# Fitting a minibinder to a DUF7041 domain

A protein surface that mixes oily and polar side chains poses a double problem: a binder must cover the oily ones without stranding the polar ones away from water. The target here, a DUF7041 domain-containing protein from Arachnida, offers such a mixture across its helices and loops. Nothing is measured in a laboratory; structures and outcomes alike are computed predictions.

Target sequence: MTGEEKVVPITTNPSINDDSCPAVARVSFKAPLFWRQNPTLYFAQIESQFAIAGITKDETKYHHVVAAIETDVIAQVSDIILNPPEELKYEALKERLIEQFADSETHRLKLLLQEL

Starting binder sequence: SKIERLFRILLKIVEKLKKIENGEDPEKFEEENKDDFEEIKSLAKELLEEYKKKGKISEEKFNSLISKLEDEDAKPKSKLFLAFEILSLIMNNQ

Folding the sequences together gives this model.
């Protein structure tokens, strides 16, 4: 990667295409912190944001979610973090986070949705 | 609830966005869904006001987010990301 930043502010010409700096520059997506009380809703909303941001690759989604989980949550999924599967890293992390947190939060989820 | 309603509108808008792919001008899309965009803005603002009143967000953060919500020149996707940002702020400060 040459890392050459061309000054082409007016054109979105695809030559180096980096005024748009691939999807990141275009969208400014940053994954919100994981909702430990509402994991199912978290993944519904973050998948919507992935779609808006044009983020489609499993591995890219995985890295965004890893960056969005707190230290004590990391500890509960550390096996996946330390030894991720070869494929479907995001799906594995998503399934585990939902499994670990969804059962204890069902009552709070209902209250949150109804209360607010 | 306001959170549930905001969430449902956001998900609906994103599903519509996925179906049109890259074939439509984002600003035309916003115009065609302007009622939903206005409701998103209204709900986000109401939720921020409630959270400020509860002391859950700082005055500085509140003012920053309100200013971004009132920016009518923001790009449509930026408005959606802002709404998701506000939703997450609320969900994480319960």
């Amino acid at each position: 990667m040459t890392g050459e930043e061309k000054v082409v502010p007016i054109t979105t010409n695809p030559s180096i295409n980096d005024d748009s700096c691939p999807a990141v520059a275009r969208v400014s997506f940053k994954a919100p912190l994981f909702w430990r009380q509402n994991p199912t809703l978290y993944f519904a909303q973050i998948e919507s944001q992935f779609a808006i941001a044009g983020i489609t690759k499993d591995e890219t989604k995985y890295h965004h979610v890893v960056a969005a989980i707190e230290t004590d949550v990391i500890a509960q999924v550390s096996d996946i973090i330390l030894n991720p599967p070869e494929e479907l890293k995001y799906e594995a992390l998503k399934e585990r986070l939902i499994e670990q947190f969804a059962d204890s939060e069902t009552h709070r989820l209902k209250l949150l949705l109804q209360e607010l | 609830s306001k959170i549930e309603r905001l969430f449902r509108i956001l998900l609906k808008i994103v599903e519509k966005l996925k179906k049109i792919e890259n074939g439509e001008d984002p600003e035309k899309f916003e115009e065609e869904n302007k009622d939903d965009f206005e409701e998103i803005k209204s709900l986000a603002k109401e939720l921020l006001e409630e959270y400020k009143k509860k002391g859950k967000i700082s005055e500085e953060k509140f003012n920053s987010l309100i200013s971004k919500l009132e920016d009518e020149d923001a790009k449509p996707k930026s408005k959606l990301f802002l709404a998701f940002e506000i939703l997450s702020l609320i969900m994480n400060n319960q």

The 94-residue binder meets the target through helices 1 and 4. Every mutation is in the binder, and each candidate is built from and compared with the working design, the best so far.

## Leu10 to Ile

Leu10, in helix 1, makes no lasting target contact. Here isoleucine sharply lowers predicted binding, and no reliable complex emerges. Contacts cannot explain this, though branching next to the backbone may disturb the binder's own packing.

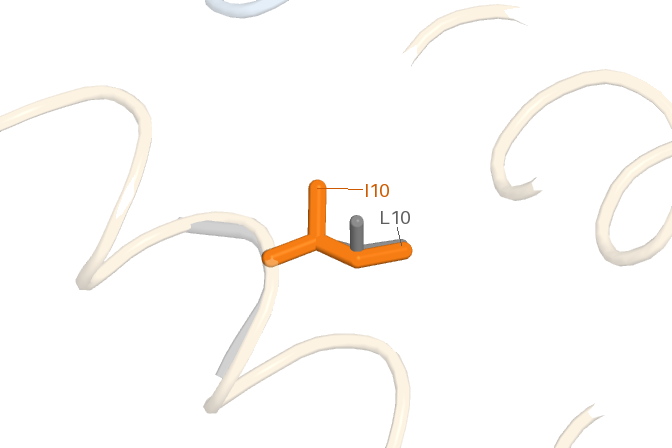
Leu10 to Ile overlaid on the earlier pose, with the old side chain gray, the new one orange and no target residue (otherwise blue) near enough to draw. In every panel, a dashed line is a polar contact in that particular model; the text goes by what most predictions agree on, which may be fewer bonds.

## Phe81 to Met

Phe81, in helix 4, rests against the target's Val27, Phe29, Gln49, Ile52 and Ala53. Put simply, methionine leaves predicted binding about the same. It keeps the target's Phe29, Gln49 and Ile52, although binder Leu87 and Ser88 lose a contact and a hydrogen bond, respectively, with target Trp35. A flexible hydrophobic chain apparently substitutes for the ring. The working design retains Phe81.

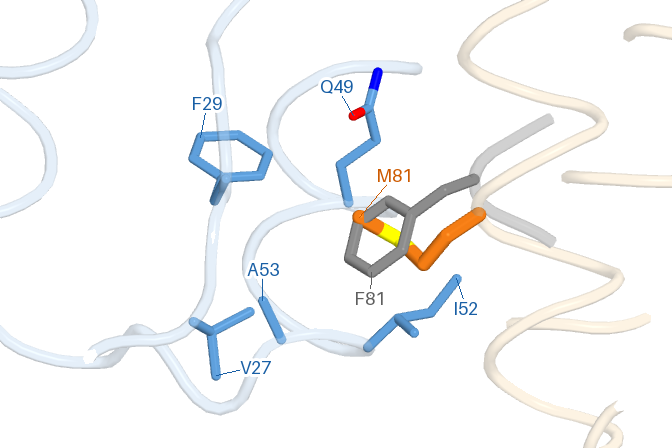
Phe81 to Met beside target Val27, Phe29, Gln49, Ile52 and Ala53.

## Phe7 to Tyr

Phe7, in helix 1, nestles among the target's Trp35, Leu41, Ala44 and Gln45. Following this mutation, the binder is expected to bind far less tightly. Its placement becomes uncertain, perhaps because this largely oily patch has no room or partner for a hydroxyl.

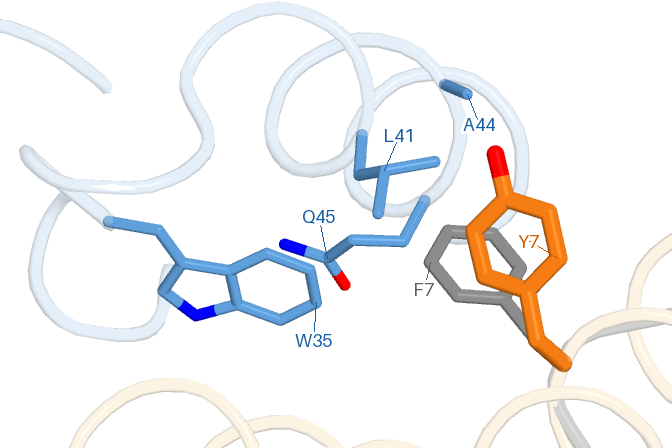
Phe7 to Tyr overlaid on the earlier pose, near target Trp35, Leu41, Ala44 and Gln45.

## Ile3 to Val, Leu80 to Met and Phe81 to Asp

Ile3, in helix 1, has no stable target contact, while Leu80 and Phe81 share target Ile52. The combination is predicted to strongly disfavor complex formation, leaving no dependable pose. Burying aspartate's charge is a plausible cause, but is not tested separately.

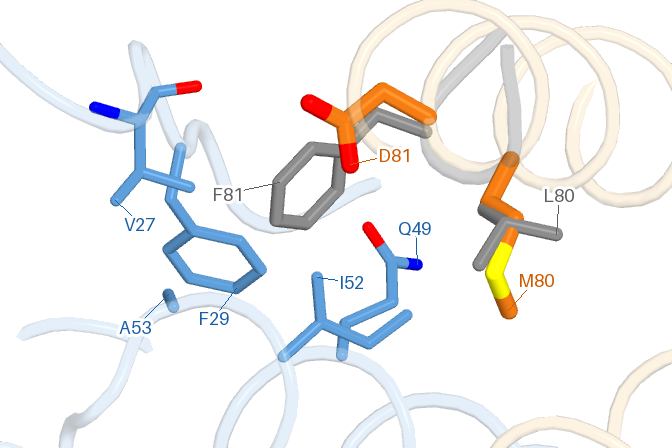
Phe81 to Asp and Leu80 to Met overlaid on the earlier pose, near target Phe29, Gln49 and Ile52.

## Val14 to Leu

Val14, in helix 1, meets the target's Ser48 and Ile52. Here leucine greatly lowers computed binding, and the complex is unresolved. The longer side chain may crowd closely fitted helices.

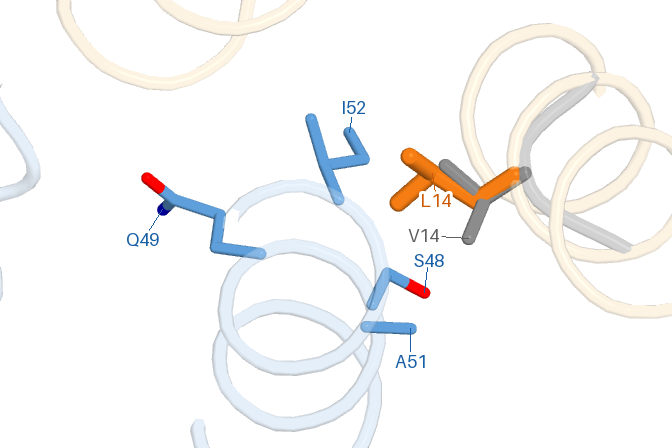
Val14 to Leu overlaid on the earlier pose, near target Ser48 and Ile52.

## Phe7 to Tyr, Phe84 to Tyr and Met91 to Glu

Phe7 occupies its oily patch. In helix 4, Phe84 lies along the target's Gln45, Ser48 and Gln49, and Met91 touches its Trp35 and Asn38. Put simply, the candidate is predicted to stick far less tightly, with no trustworthy arrangement. Tyr7 alone already does this, so the other mutations cannot be judged.

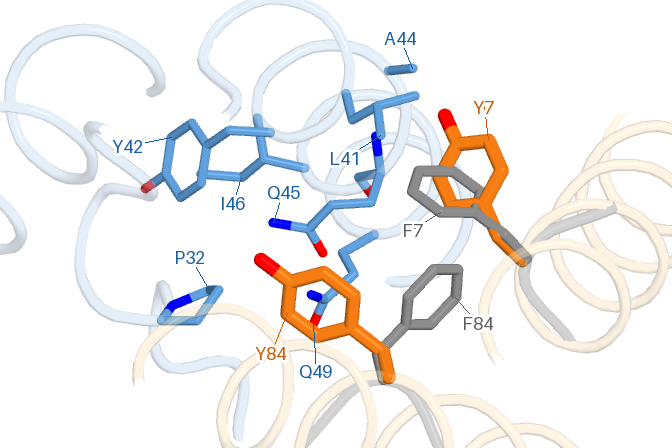
Phe84 to Tyr and Phe7 to Tyr overlaid on the earlier pose, near target Leu41, Gln45 and Gln49.

## Leu17 to Val, Ser88 to Asp and Met91 to Arg

Leu17, in helix 1, grazes target Ile52. Ser88, in helix 4, touches target Pro32 and hydrogen-bonds to target Trp35, which Met91 also contacts. Following these mutations, predicted binding is much weaker and the pose unreliable. Two new charges beside a tryptophan may be costly, though no mutation is isolated.

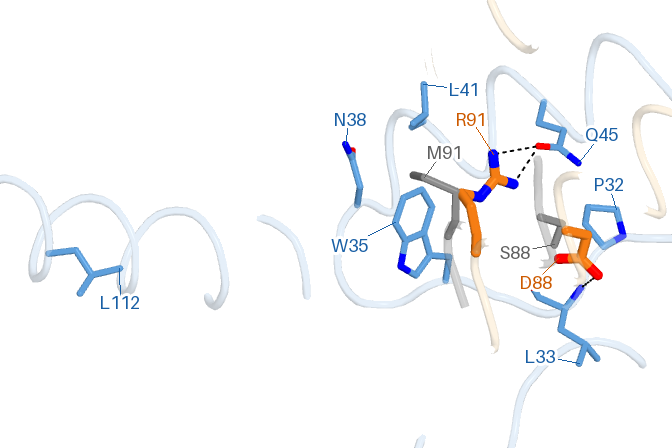
Met91 to Arg and Ser88 to Asp near target Pro32, Trp35 and Asn38.

## Lys18 to Arg

Lys18, in helix 1, leans on target Ala51. Arginine is predicted to strongly disfavor complex formation, and no convincing pose results. Charge is conserved, and the lone contact does not explain so large a loss.

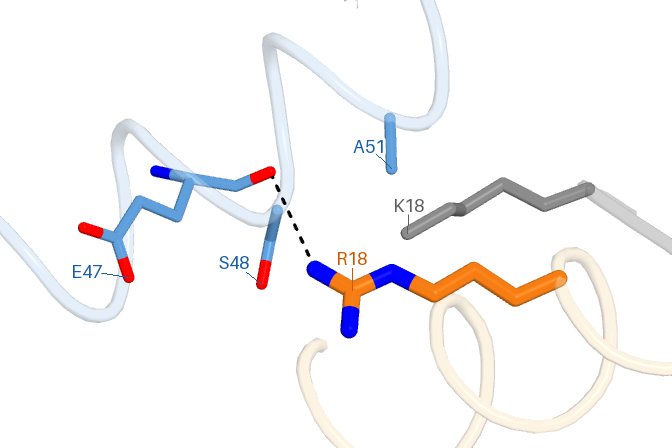
Lys18 to Arg near target Glu47, Ser48 and Ala51.

## Ile86 to Val

Ile86, in helix 4, has no persistent target contact. Here valine raises predicted binding. It has no such contact either, so any benefit is presumably indirect, perhaps through the binder's internal packing. Val86 enters the working design.

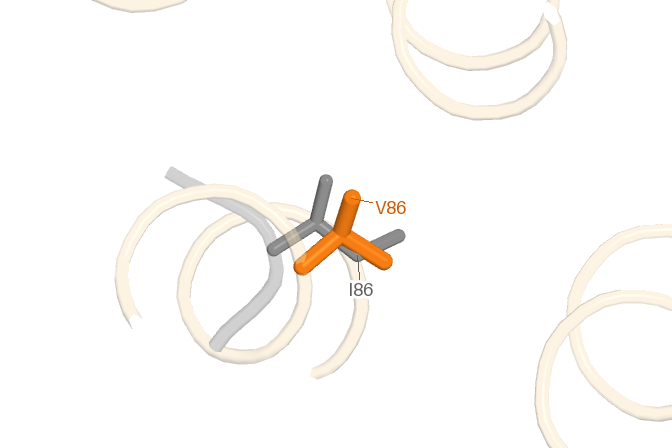
Ile86 to Val, with no target residue near enough to draw.

## Phe84 to Trp

Phe84 now rests on the target's Gln45 and Gln49. Put simply, tryptophan makes the binder stick much less tightly in the prediction. No reliable complex forms, suggesting that the double ring is too bulky against this helix.

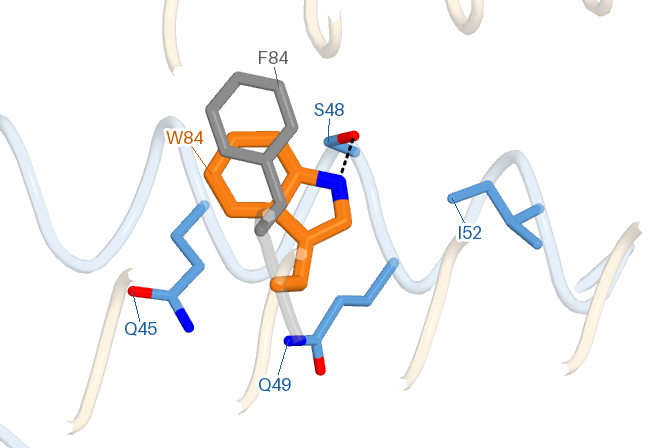
Phe84 to Trp beside target Gln45, Ser48, Gln49 and Ile52.

## Ser88 to Ala

Ser88 touches target Pro32 and hydrogen-bonds to target Trp35. Following the change to alanine, the binder is expected to bind far less tightly, with its position uncertain. The hydroxyl probably matters, although the Phe81 to Met candidate tolerates losing this particular bond.

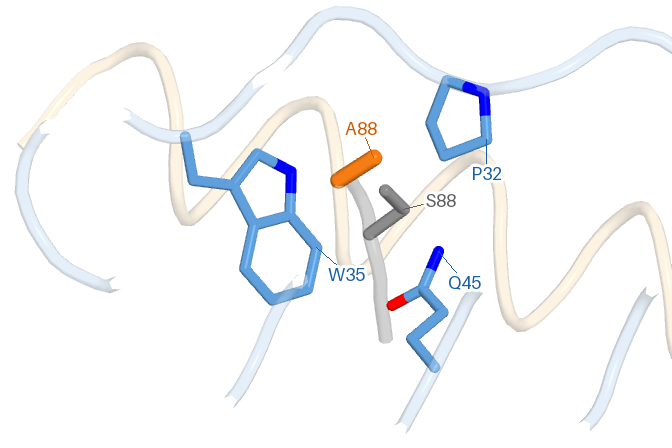
Ser88 to Ala near target Pro32, Trp35 and Gln45.

## Phe7 to Met, Phe81 to Ile and Asn92 to Val

Phe7 and Phe81 cover their hydrophobic patches, while Asn92, in helix 4, brushes the target's Leu33 and Trp35. The trio is predicted to strongly disfavor complex formation and yields no dependable pose. Removing two rings may loosen the fit, but the individual effects are unknown.

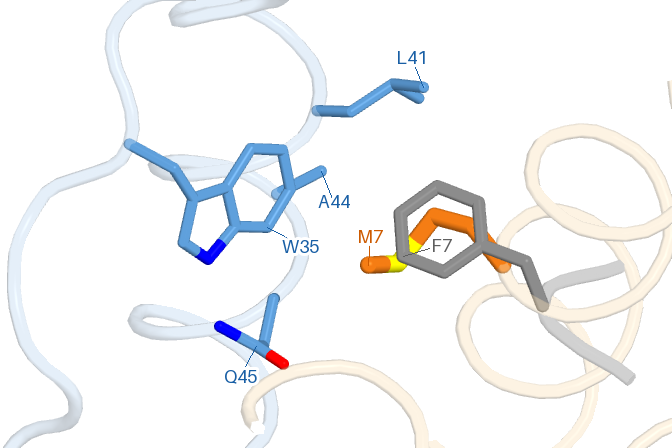
Phe7 to Met near target Trp35, Leu41, Ala44 and Gln45.

## Glu4 to Gln

Glu4, in helix 1, lightly touches target Leu113. Here glutamine lowers predicted binding. It does settle against target Leu116, so the contacts leave the decline unexplained. The working design keeps Glu4.

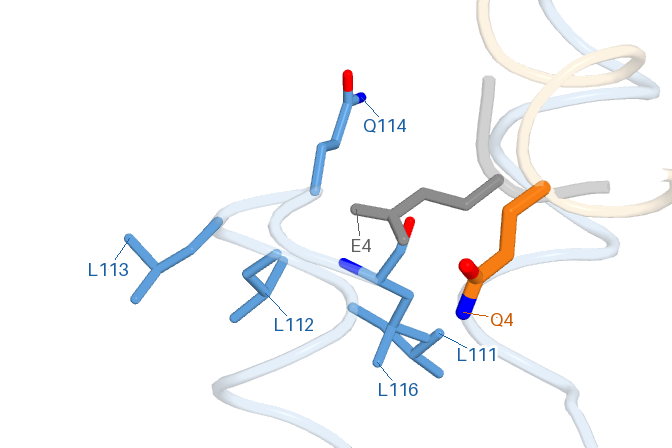
Glu4 to Gln near target Leu113 and Leu116.

## Phe7 to Leu, Ser88 to Ala and Met91 to Gln

All three original residues engage target Trp35. Put simply, the candidate is predicted to stick far less tightly, and it lacks a credible pose. Ala88 alone causes such a loss, so little is learned about Leu7 or Gln91.

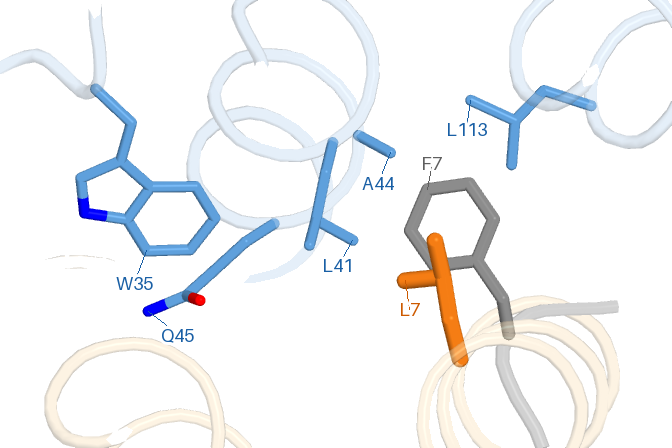
Phe7 to Leu near target Trp35, Leu41, Ala44 and Gln45.

## Asn92 to Gln

Asn92 only skims the target's Leu33 and Trp35. Following this mutation, the binder is expected to bind more tightly. Gln92 hydrogen-bonds to the backbone of target Leu33, probably because its extra methylene extends the amide's reach. Binder Arg8 also gains contact with target Leu116. Gln92 joins Val86 in the working design.

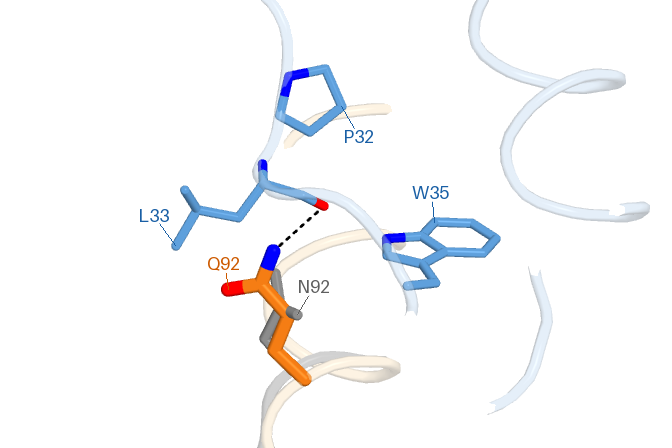
Asn92 to Gln beside target Pro32, Leu33 and Trp35.

## Lys68 to Arg, Phe81 to Met and Leu87 to Asn

Lys68, in helix 3, makes no lasting target contact. Phe81 covers the target's Phe29, Gln49, Ile52 and Ala53, and Leu87, in helix 4, touches its Trp35. Together, the mutations likely favor complex formation, according to the prediction.

Arg68 stays off the interface, Met81 keeps all four partners, and Asn87 grazes target Gln45. That glutamine gains hydrogen bonds with binder Ser88 and, through a backbone group, binder Phe84, while binder Leu11 reaches target Ala44. Better polar pairing may explain the gain, though no single mutation can be credited. All three are carried forward.

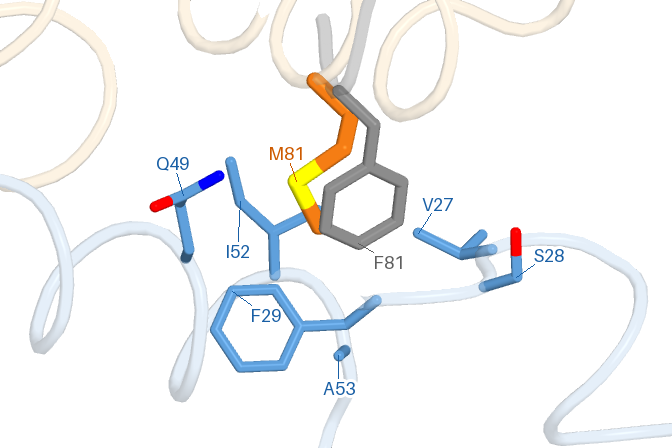
Phe81 to Met beside target Phe29, Gln49, Ile52 and Ala53.

## Arg8 to Leu, Leu11 to Pro and Met81 to Phe

In helix 1, Arg8 lies against the target's Leu112 and Leu116, and Leu11 against its Ala44 and Leu113. Met81 covers the patch around target Ile52. Here the combination sharply lowers predicted binding. Leu8 holds no stable contact and Pro11 merely brushes target Ser48, while Phe81 retains methionine's partners. This points toward helix 1, which proline may distort, without isolating either mutation there.

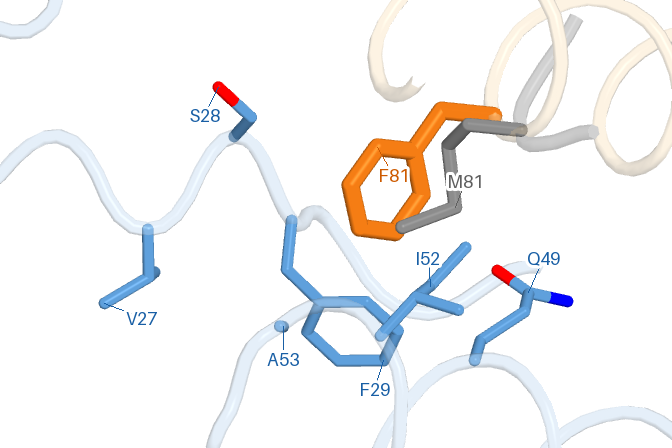
Met81 to Phe beside target Phe29, Gln49, Ile52 and Ala53.

## Met81 to Ala

Met81 touches the target's Phe29, Gln49, Ile52 and Ala53. Put simply, alanine makes the binder stick less tightly in the prediction. Only a glancing contact with target Ile52 survives, suggesting that a methyl group is too short for a space that methionine or phenylalanine can fill.

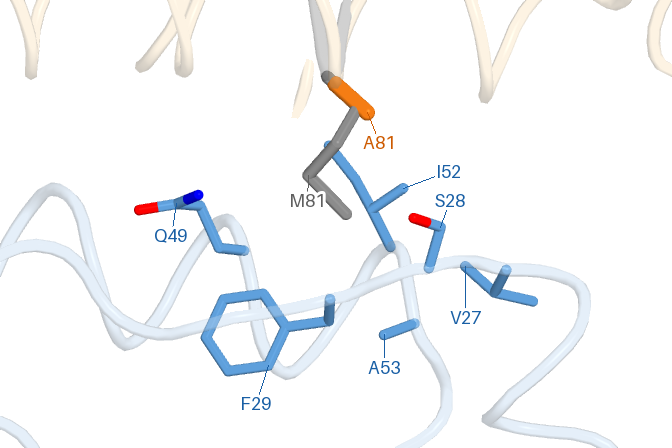
Met81 to Ala near target Phe29, Gln49, Ile52 and Ala53.

## The resulting design

The best design combines Lys68 to Arg, Phe81 to Met, Ile86 to Val, Leu87 to Asn and Asn92 to Gln. Its predicted binding is far better than the starting binder's, and its interface is modelled with confidence.

Final binder sequence: SKIERLFRILLKIVEKLKKIENGEDPEKFEEENKDDFEEIKSLAKELLEEYKKKGKISEEKFNSLISRLEDEDAKPKSKLMLAFEVNSLIMQNQ

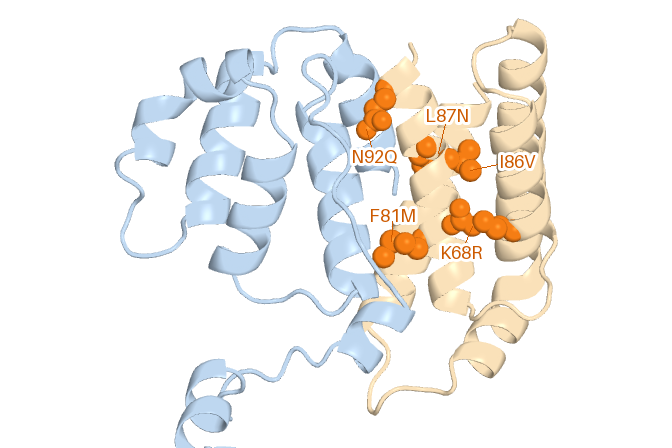
The final complex, with the target pale blue, the binder pale orange and side chains that differ from the start as orange spheres.

## What this target wants from a binder

The predictions favor closely sized hydrophobic side chains: binder Phe7 against target Trp35 and Leu41, Val14 against target Ser48 and Ile52, and Phe84 along target Gln45 and Gln49. Binder position 81 suits methionine or phenylalanine, either long enough to reach target Phe29 and Ala53. Around these, binder Arg8 and Leu11 cover the target's terminal leucines, Lys18 meets target Ala51, Lys77 and Leu80 meet target Ile52, and Met91 meets target Trp35 and Asn38.

Among polar residues, the predictions favor a hydroxyl at binder position 88, finally paired with target Gln45, and glutamine at 92, although its bond to target Leu33 is not among the final design's main contacts. They disfavor enlarging binder positions 7, 14 or 84, trimming 81 or 88 to alanine, and, less certainly, adding charge against oily patches or proline within helix 1. Even conservative mutations at binder positions 4, 10 and 18 reduce predicted binding, so chemical similarity is no guarantee of fit.